The starting design is a 74-residue minibinder with three helices. It lays its third helix across the strands of its target, the molybdopterin synthase sulfur carrier subunit from the Terrabacteria group.

Starting binder: MPEWRRKYARWRRMLERMRGRYSDEAIERGLRLIDRFEEEEERARARGLRIAFSQLSDEDMRVFMEIFLRHASQ

Target: MVTLRLFASVREIAGQNQIDFHAQTVGEVIQLAVEKFGTDFASILPVCRIWVNGNPAHEDDEVFDGDEVAILPPVSGGA

In silico complex, binder last:
């Protein structure tokens, strides 16, 4: 099981802070998350940063049981 | 000191409080990661960009850093 962890506005759009998936790549985790959370979630992904176990990651990267994938939104200061 | 820099200072202190829970080596790696985040934000702000790690809440940064520390401790 790979754990997807969601932060800030990504957490708010998804409605939860984590979810577990069976997946072999970062791209599969993202695809499953889009299927679960819908089009509002999908629309923010192109500007998000993706991490695996605290290291920057790309969708082709492999993931293994116990890995933690984090999606961090880009954020801007105030109004 | 600008507020966004105060958040990084606060996050470093947060990591220092975790030394008993994680190895000193993992904590030092985590401190270096926070340094890189601040440098990236400094460069982004100098370029007029608004993409900034300092917009994460303290709790969000804690959760993210514990992911890092957990895997750096193995």
């Amino acid at each position: 099981m790979v754990t997807l962890r969601l932060f800030a506005s990504v957490r708010e759009i998804a409605g939860q802070n984590q979810i577990d998936f069976h997946a072999q790549t970062v791209g599969e985790v993202i695809q499953l998350a889009v299927e679960k959370f819908g089009t509002d979630f999908a629309s923010i992904l192109p500007v998000c940063r993706i991490w695996v176990n605290g290291n920057p990651a790309h969708e082709d990267d492999e993931v293994f049981d116990g890995d933690e994938v984090a999606i961090l939104p880009p954020v801007s200061g105030g109004a | 000191m600008p507020e966004w820099r105060r958040k990084y200072a606060r996050w470093r202190r947060m990591l220092e409080r975790m030394r008993g829970r994680y190895s000193d080596e993992a904590i030092e790696r985590g401190l270096r990661l926070i340094d890189r985040f601040e440098e990236e934000e400094e460069r982004a702000r100098a370029r007029g960009l608004r993409i900034a790690f300092s917009q994460l809440s303290d709790e969000d940064m804690r959760v993210f850093m514990e992911i890092f520390l957990r895997h750096a401790s193995q």

Nothing here was measured: all structures and effects on binding are a model's predictions.

From helix 3, the binder's Phe64 rests on the target's Phe7, Trp51, Ala70 and Leu72, while its Asp60 pairs with target Arg11. Helix 2 brings binder Phe37 to target Trp51 and binder Glu40 to target Arg49. The loop between these helices runs beside the target's C-terminal tail. Each mutant is compared with the parent, meaning the best design so far.

What happens if we change alanine 52 to valine, in that loop? By the model, the mutant is about as likely to bind, and the parent stays. Ala52 only grazes target Val75, whereas the larger valine packs against it. An added hydrophobic contact does not always bring an advantage.

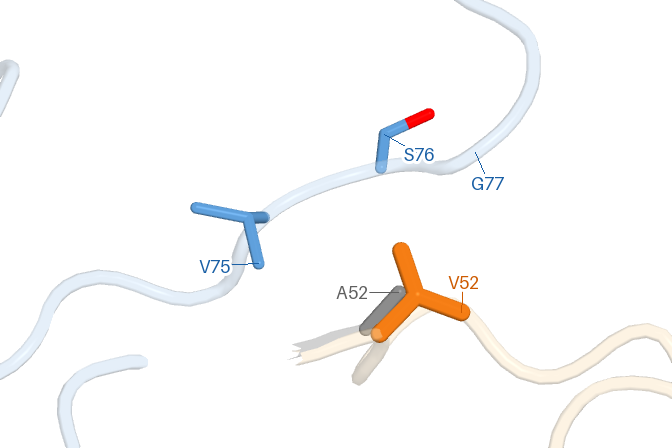
Alanine 52 to valine, with the old side chain in gray, the new one in orange and target Val75, Ser76 and Gly77 in blue. Throughout, dashed lines are the polar contacts of just the one model drawn; the text goes by what most predictions agree on, which may be fewer bonds.

Does changing arginine 29 to lysine, in helix 2, make a difference? The predicted likelihood of binding hardly moves, so arginine remains. Both side chains are positively charged, and neither keeps up a contact with the target.

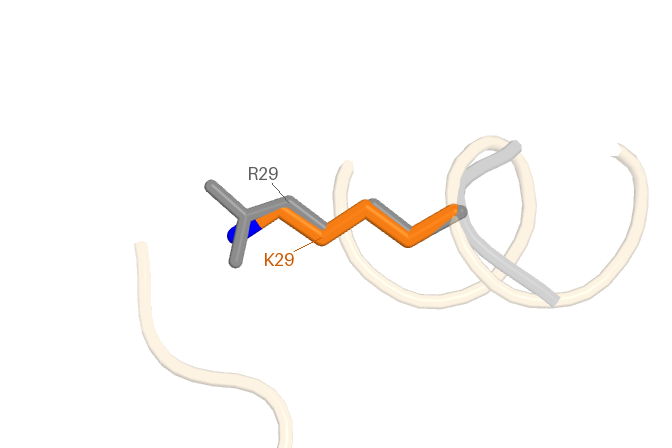
Arginine 29 to lysine, with no target residue near enough to show.

How does phenylalanine 64 to alanine, in helix 3, fare? The model finds this mutant less likely to bind. Alanine still touches target Phe7 but cannot reach Trp51, Ala70 or Leu72, and the binder's loop contacts shift. Removing the ring probably leaves this hydrophobic patch poorly covered.

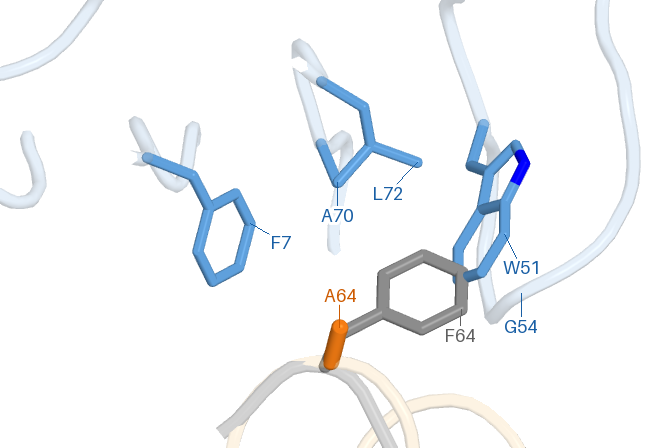
Phenylalanine 64 to alanine, among target Phe7, Trp51, Ala70 and Leu72.

What about glutamate 40 to glutamine, in helix 2? Binding becomes less likely, by the model. Glutamate forms a salt bridge with target Arg49, while glutamine finds no lasting partner. Because the two are nearly the same size, the missing negative charge is the likely cause.

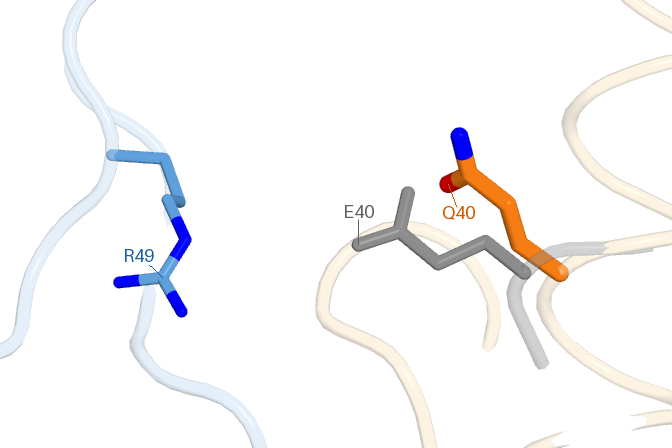
Glutamate 40 to glutamine, beside target Arg49.

What comes of changing arginine 50 to leucine, in the loop? The model sees about the same chance of binding, and the parent is kept. Arginine brushes the target's tail around Val75 and Gly77, and leucine does little else, so neither side chain appears to contribute much in this parent.

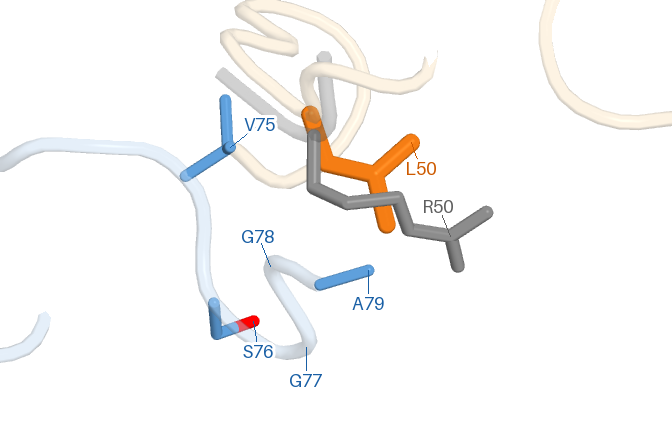
Arginine 50 to leucine, along the target's tail from Val75 to Ala79.

And if we change phenylalanine 64 to methionine? The mutant is predicted to be less likely to bind. Methionine keeps target Phe7, Trp51 and Leu72 but loses Ala70, and binder Phe53 comes away from target Trp51. Taken with the alanine mutant, this suggests that a broad, rigid ring fills the patch better than a small or flexible hydrophobic group.

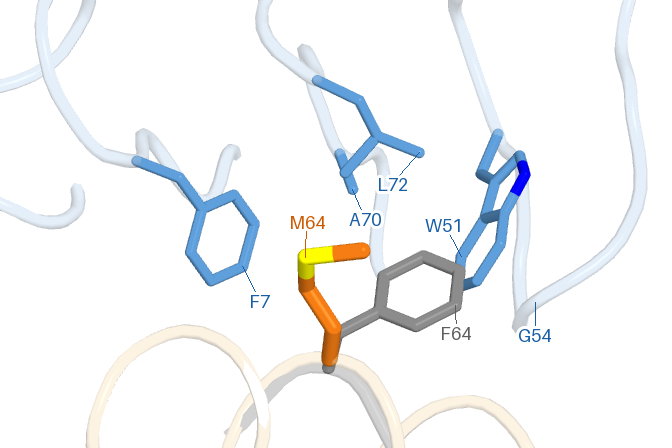
Phenylalanine 64 to methionine, among target Phe7, Trp51, Ala70 and Leu72.

How does the design respond to phenylalanine 68 to tryptophan, a turn further along helix 3? It is less likely to bind, according to the model. Either ring lies on target Gly54, but the loop's contacts differ: binder Phe53 leaves target Arg49 and Trp51, and binder Gln55 leaves target Val75. The bulkier ring may disturb the overall fit, despite a new backbone hydrogen bond between binder Arg50 and target Gly77.

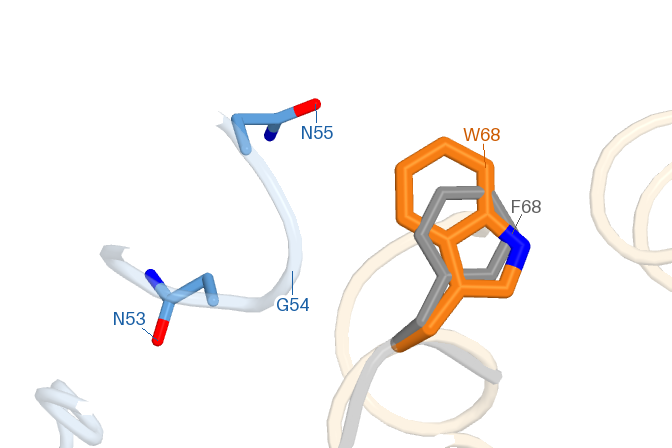
Phenylalanine 68 to tryptophan, near target Asn53, Gly54 and Asn55.

What does aspartate 60 to histidine do in helix 3? It makes binding far less likely in the model. Aspartate lies against target Phe7, hydrogen bonds to the backbone of Ala8 and forms a salt bridge with Arg11. With histidine, the binder cannot be placed reliably. A small, negative group seems suited to this spot in a way that a mostly neutral ring is not.

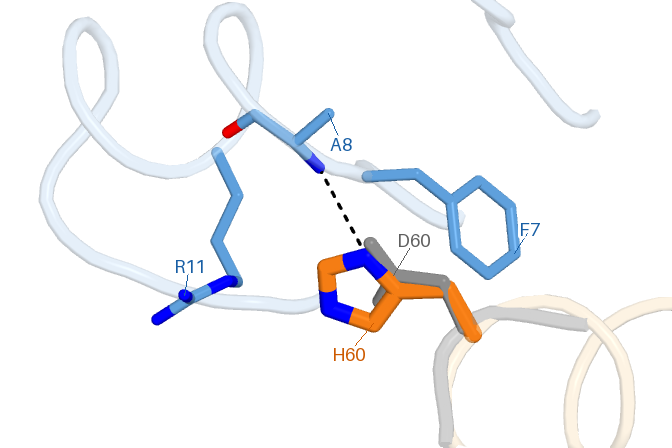
Aspartate 60 to histidine, beside target Phe7, Ala8 and Arg11.

What if we instead change aspartate 60 to tyrosine? This mutant, too, is much less likely to bind by the model, and its position on the target is uncertain. Tyrosine could in principle stack on target Phe7, but it is bulky and offers no negative charge to Arg11, which may explain the result.

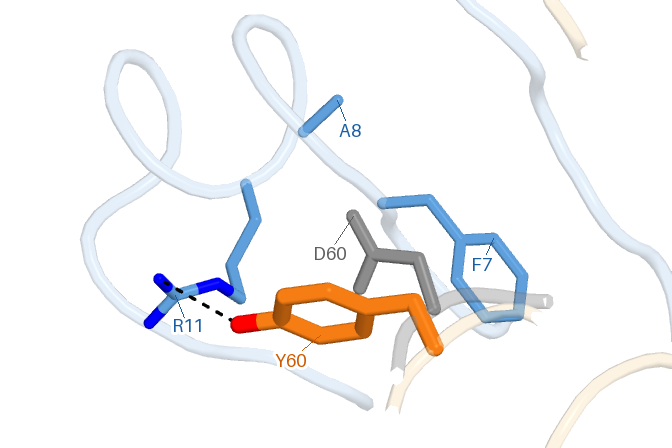
Aspartate 60 to tyrosine, beside target Phe7, Ala8 and Arg11.

Where does leucine 49 to glutamate, in the loop, lead? The model rates the mutant more likely to bind, and it becomes the parent. Leucine has no regular partner on the target, whereas glutamate rests against target Ser76 and hydrogen bonds to it. Binder Arg50 gains a backbone hydrogen bond with target Gly77, binder Glu40 reaches target Val75, and binder Leu33 meets target Trp51. In exchange, binder Phe53 leaves target Arg49 and Trp51, and binder Gln55 leaves target Val75. Several of these shifts also occur with tryptophan at position 68, so the polar contact with target Ser76 is a plausible source of the gain.

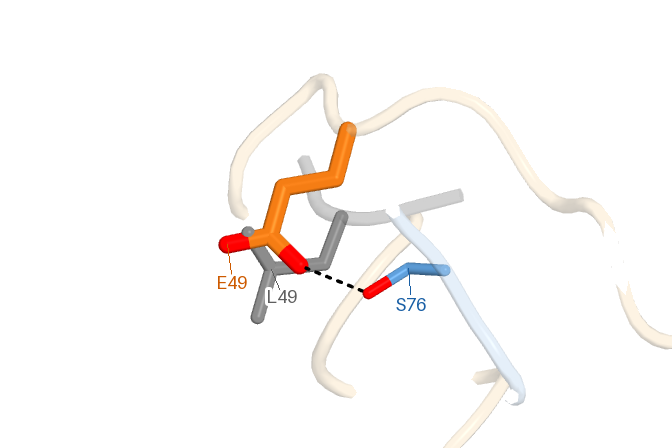
Leucine 49 to glutamate, next to target Ser76.

With Glu49 in place, what is the effect of isoleucine 34 to valine, in helix 2? The predicted chance of binding falls sharply, and the mutant has no dependable placement. Ile34 makes no sustained target contact, so the interface offers no explanation. Its extra carbon may matter to the binder's own packing.

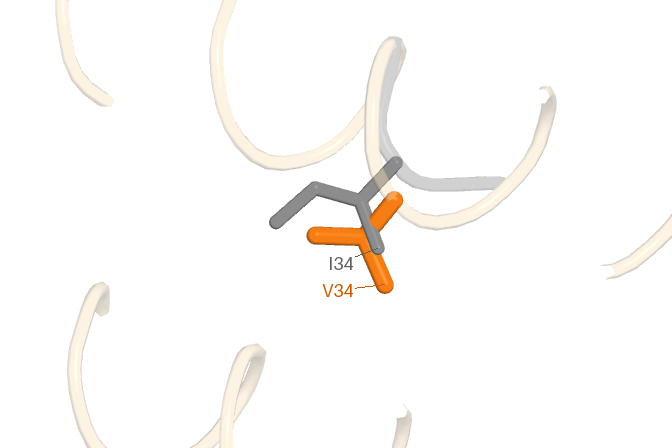
Isoleucine 34 to valine, with the mutant overlaid on the parent's pose and no target residue close enough to draw.

How about leucine 33 to methionine, one position earlier? This mutant is more likely to bind, by the model, and takes over as parent, carrying Glu49 with it. Leucine packs against target Trp51, while methionine only skims Trp51 and Gly54. These lighter contacts do not account for the gain, although a flexible side chain might let its neighbors settle more easily.

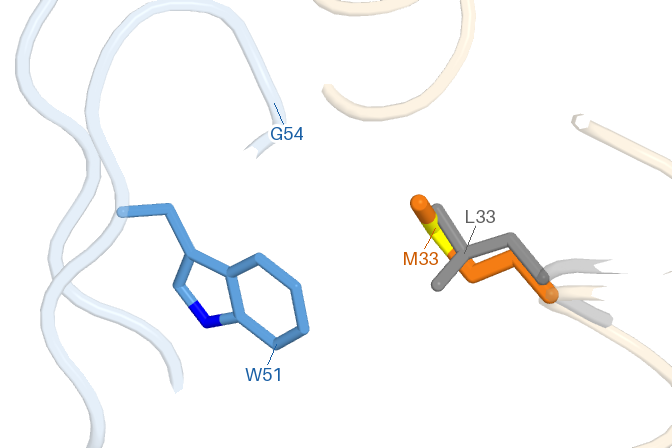
Leucine 33 to methionine, near target Trp51 and Gly54.

What follows from tyrosine 22 to phenylalanine, in the loop after helix 1? The model makes binding far less likely. Neither residue holds a contact with the target, leaving the cause unclear. Only a hydroxyl group is removed, and it may help to maintain the binder's fold.

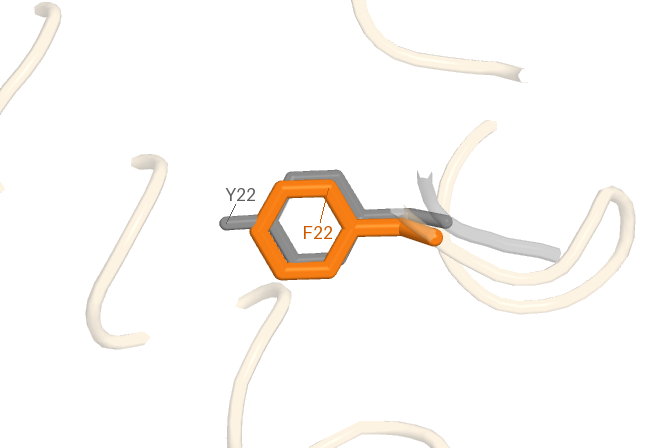
Tyrosine 22 to phenylalanine, with no target residue in range.

What happens with glutamate 40 to tryptophan? The mutant is much less likely to bind, the model predicts. Tryptophan keeps the contact with target Val75 and adds Trp51, but gives up the salt bridge to Arg49. As with glutamine, losing the charge appears costly, and aromatic packing does not make up for it.

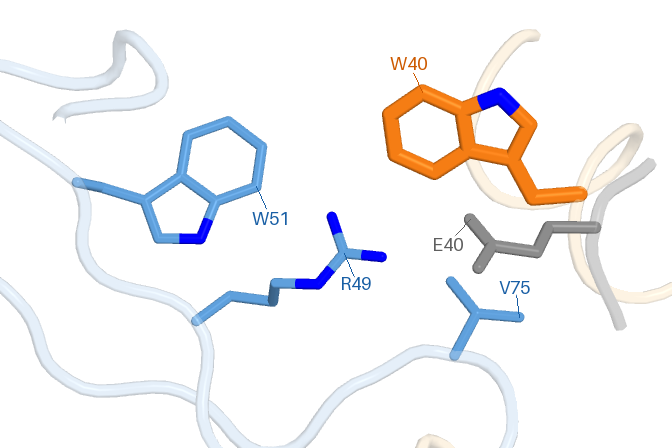
Glutamate 40 to tryptophan, among target Arg49, Trp51 and Val75.

How does lysine 7 to alanine, in helix 1, turn out? Binding is less likely by the model. Neither side chain engages the target steadily, yet binder Glu40, Glu49 and Arg50 lose their respective contacts with target Val75, Ser76 and Gly77. The effect is presumably indirect, passed through the binder's structure.

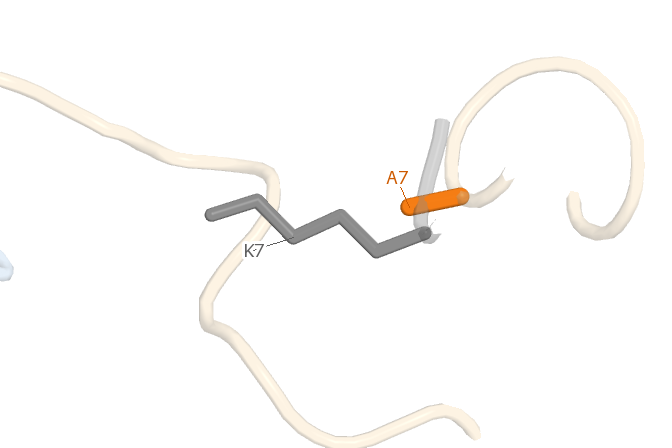
Lysine 7 to alanine, with no target residue close enough to appear.

What of methionine 1 to proline, at the binder's N-terminus? The model judges this mutant far less likely to bind. Position 1 has no stable target contact in either form, but binder Glu40 and Glu49 lose their links to target Val75 and Ser76, and binder Phe53 loses a backbone hydrogen bond to target Val75. How the change reaches the tail is not evident.

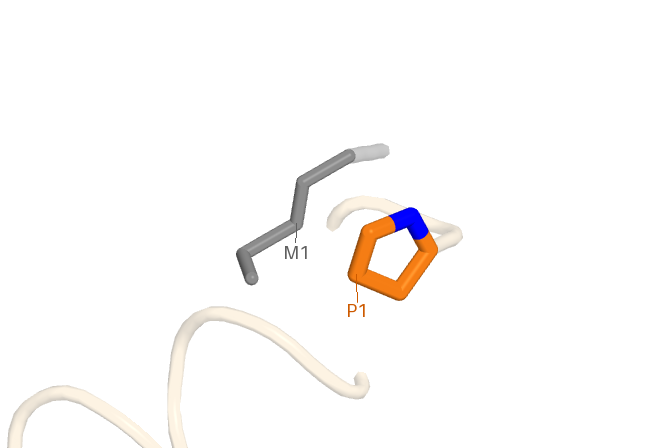
Methionine 1 to proline, with no target residue nearby to draw.

What if we change arginine 50 to methionine? The modelled chance of binding drops. In this parent, Arg50 shares a backbone hydrogen bond with target Gly77, while methionine merely brushes the tail. A side chain can influence where its backbone lies, and the earlier leucine may have been tolerated because that parent had no such bond to lose.

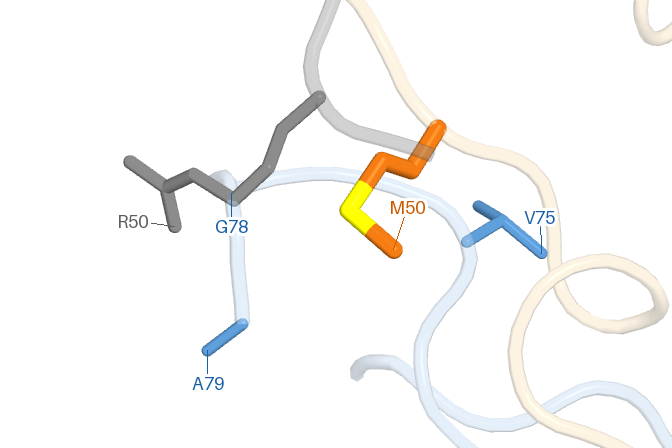
Arginine 50 to methionine near target Val75, Gly78 and Ala79, with the parent overlaid on the mutant's pose.

How does phenylalanine 53 to arginine, in the same loop, play out? By the model, the mutant is far less likely to bind. Phe53 now nestles against target Leu72, Pro74 and Val75 and bonds to the backbone of Val75. Arginine only grazes target Gly77 and Gly78, and the loop's hydrogen bonds to target Ser76 and Gly77 disappear, although helix 2 picks up other tail contacts. A charged side chain probably cannot settle on this nonpolar surface.

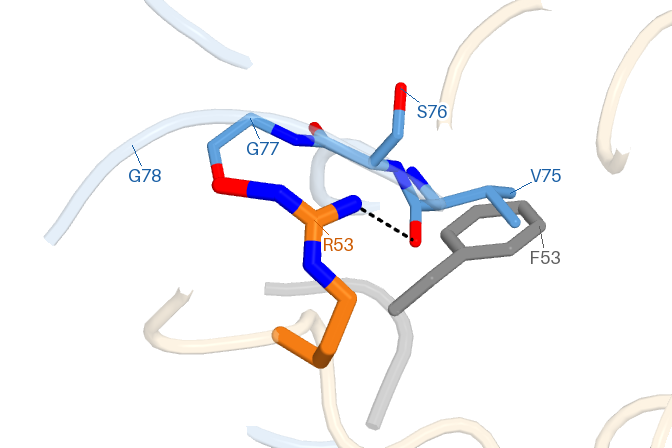
Phenylalanine 53 to arginine near target Val75 through Gly78, with the parent overlaid on the mutant's pose.

And what does aspartate 60 to tryptophan bring? Binding is predicted to be far less likely. The parent's aspartate touches target Phe7 and pairs with Arg11, whereas the mutant finds no convincing arrangement. Histidine, tyrosine and tryptophan all add bulk while removing the negative charge, so either could be responsible.

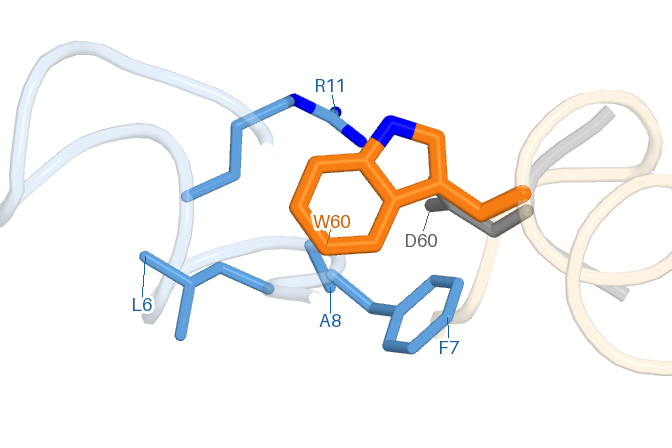
Aspartate 60 to tryptophan near target Phe7, Ala8 and Arg11, with the mutant overlaid on the parent's pose.

The best design carries two changes, leucine 49 to glutamate and leucine 33 to methionine. By the model, it is far more likely to bind than the starting design, and its interface is predicted with confidence.

Final binder: MPEWRRKYARWRRMLERMRGRYSDEAIERGLRMIDRFEEEEERARARGERIAFSQLSDEDMRVFMEIFLRHASQ

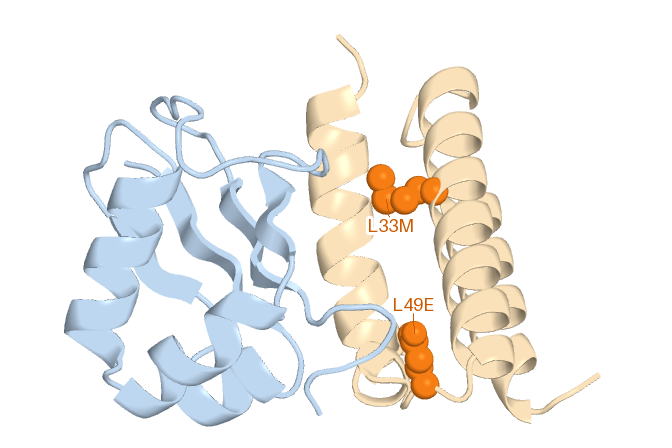
The whole final complex, with the target in pale blue, the binder in pale orange and the changed side chains, Met33 and Glu49, as orange spheres.

For this target, the predictions favor a hydrophobic center flanked by acidic side chains. On the binder, that means phenylalanine at 64 to cover the patch around target Phe7 and Trp51, phenylalanine at 53 against target Leu72, Pro74 and Val75, and phenylalanine over tryptophan at 68. Aspartate at 60 and glutamate at 40 answer the target's Arg11 and Arg49. The loop does best following the target's tail, with glutamate at 49 bonding to target Ser76 and arginine retained at 50, while helix 2 prefers methionine to leucine at 33.

The predictions argue against neutralizing the acids at 40 and 60 or replacing them with rings, removing the ring at 64, or putting arginine at 53. They also favor keeping the binder's Met1, Lys7, Tyr22 and Ile34, since a residue with no lasting target contact is not necessarily free to change.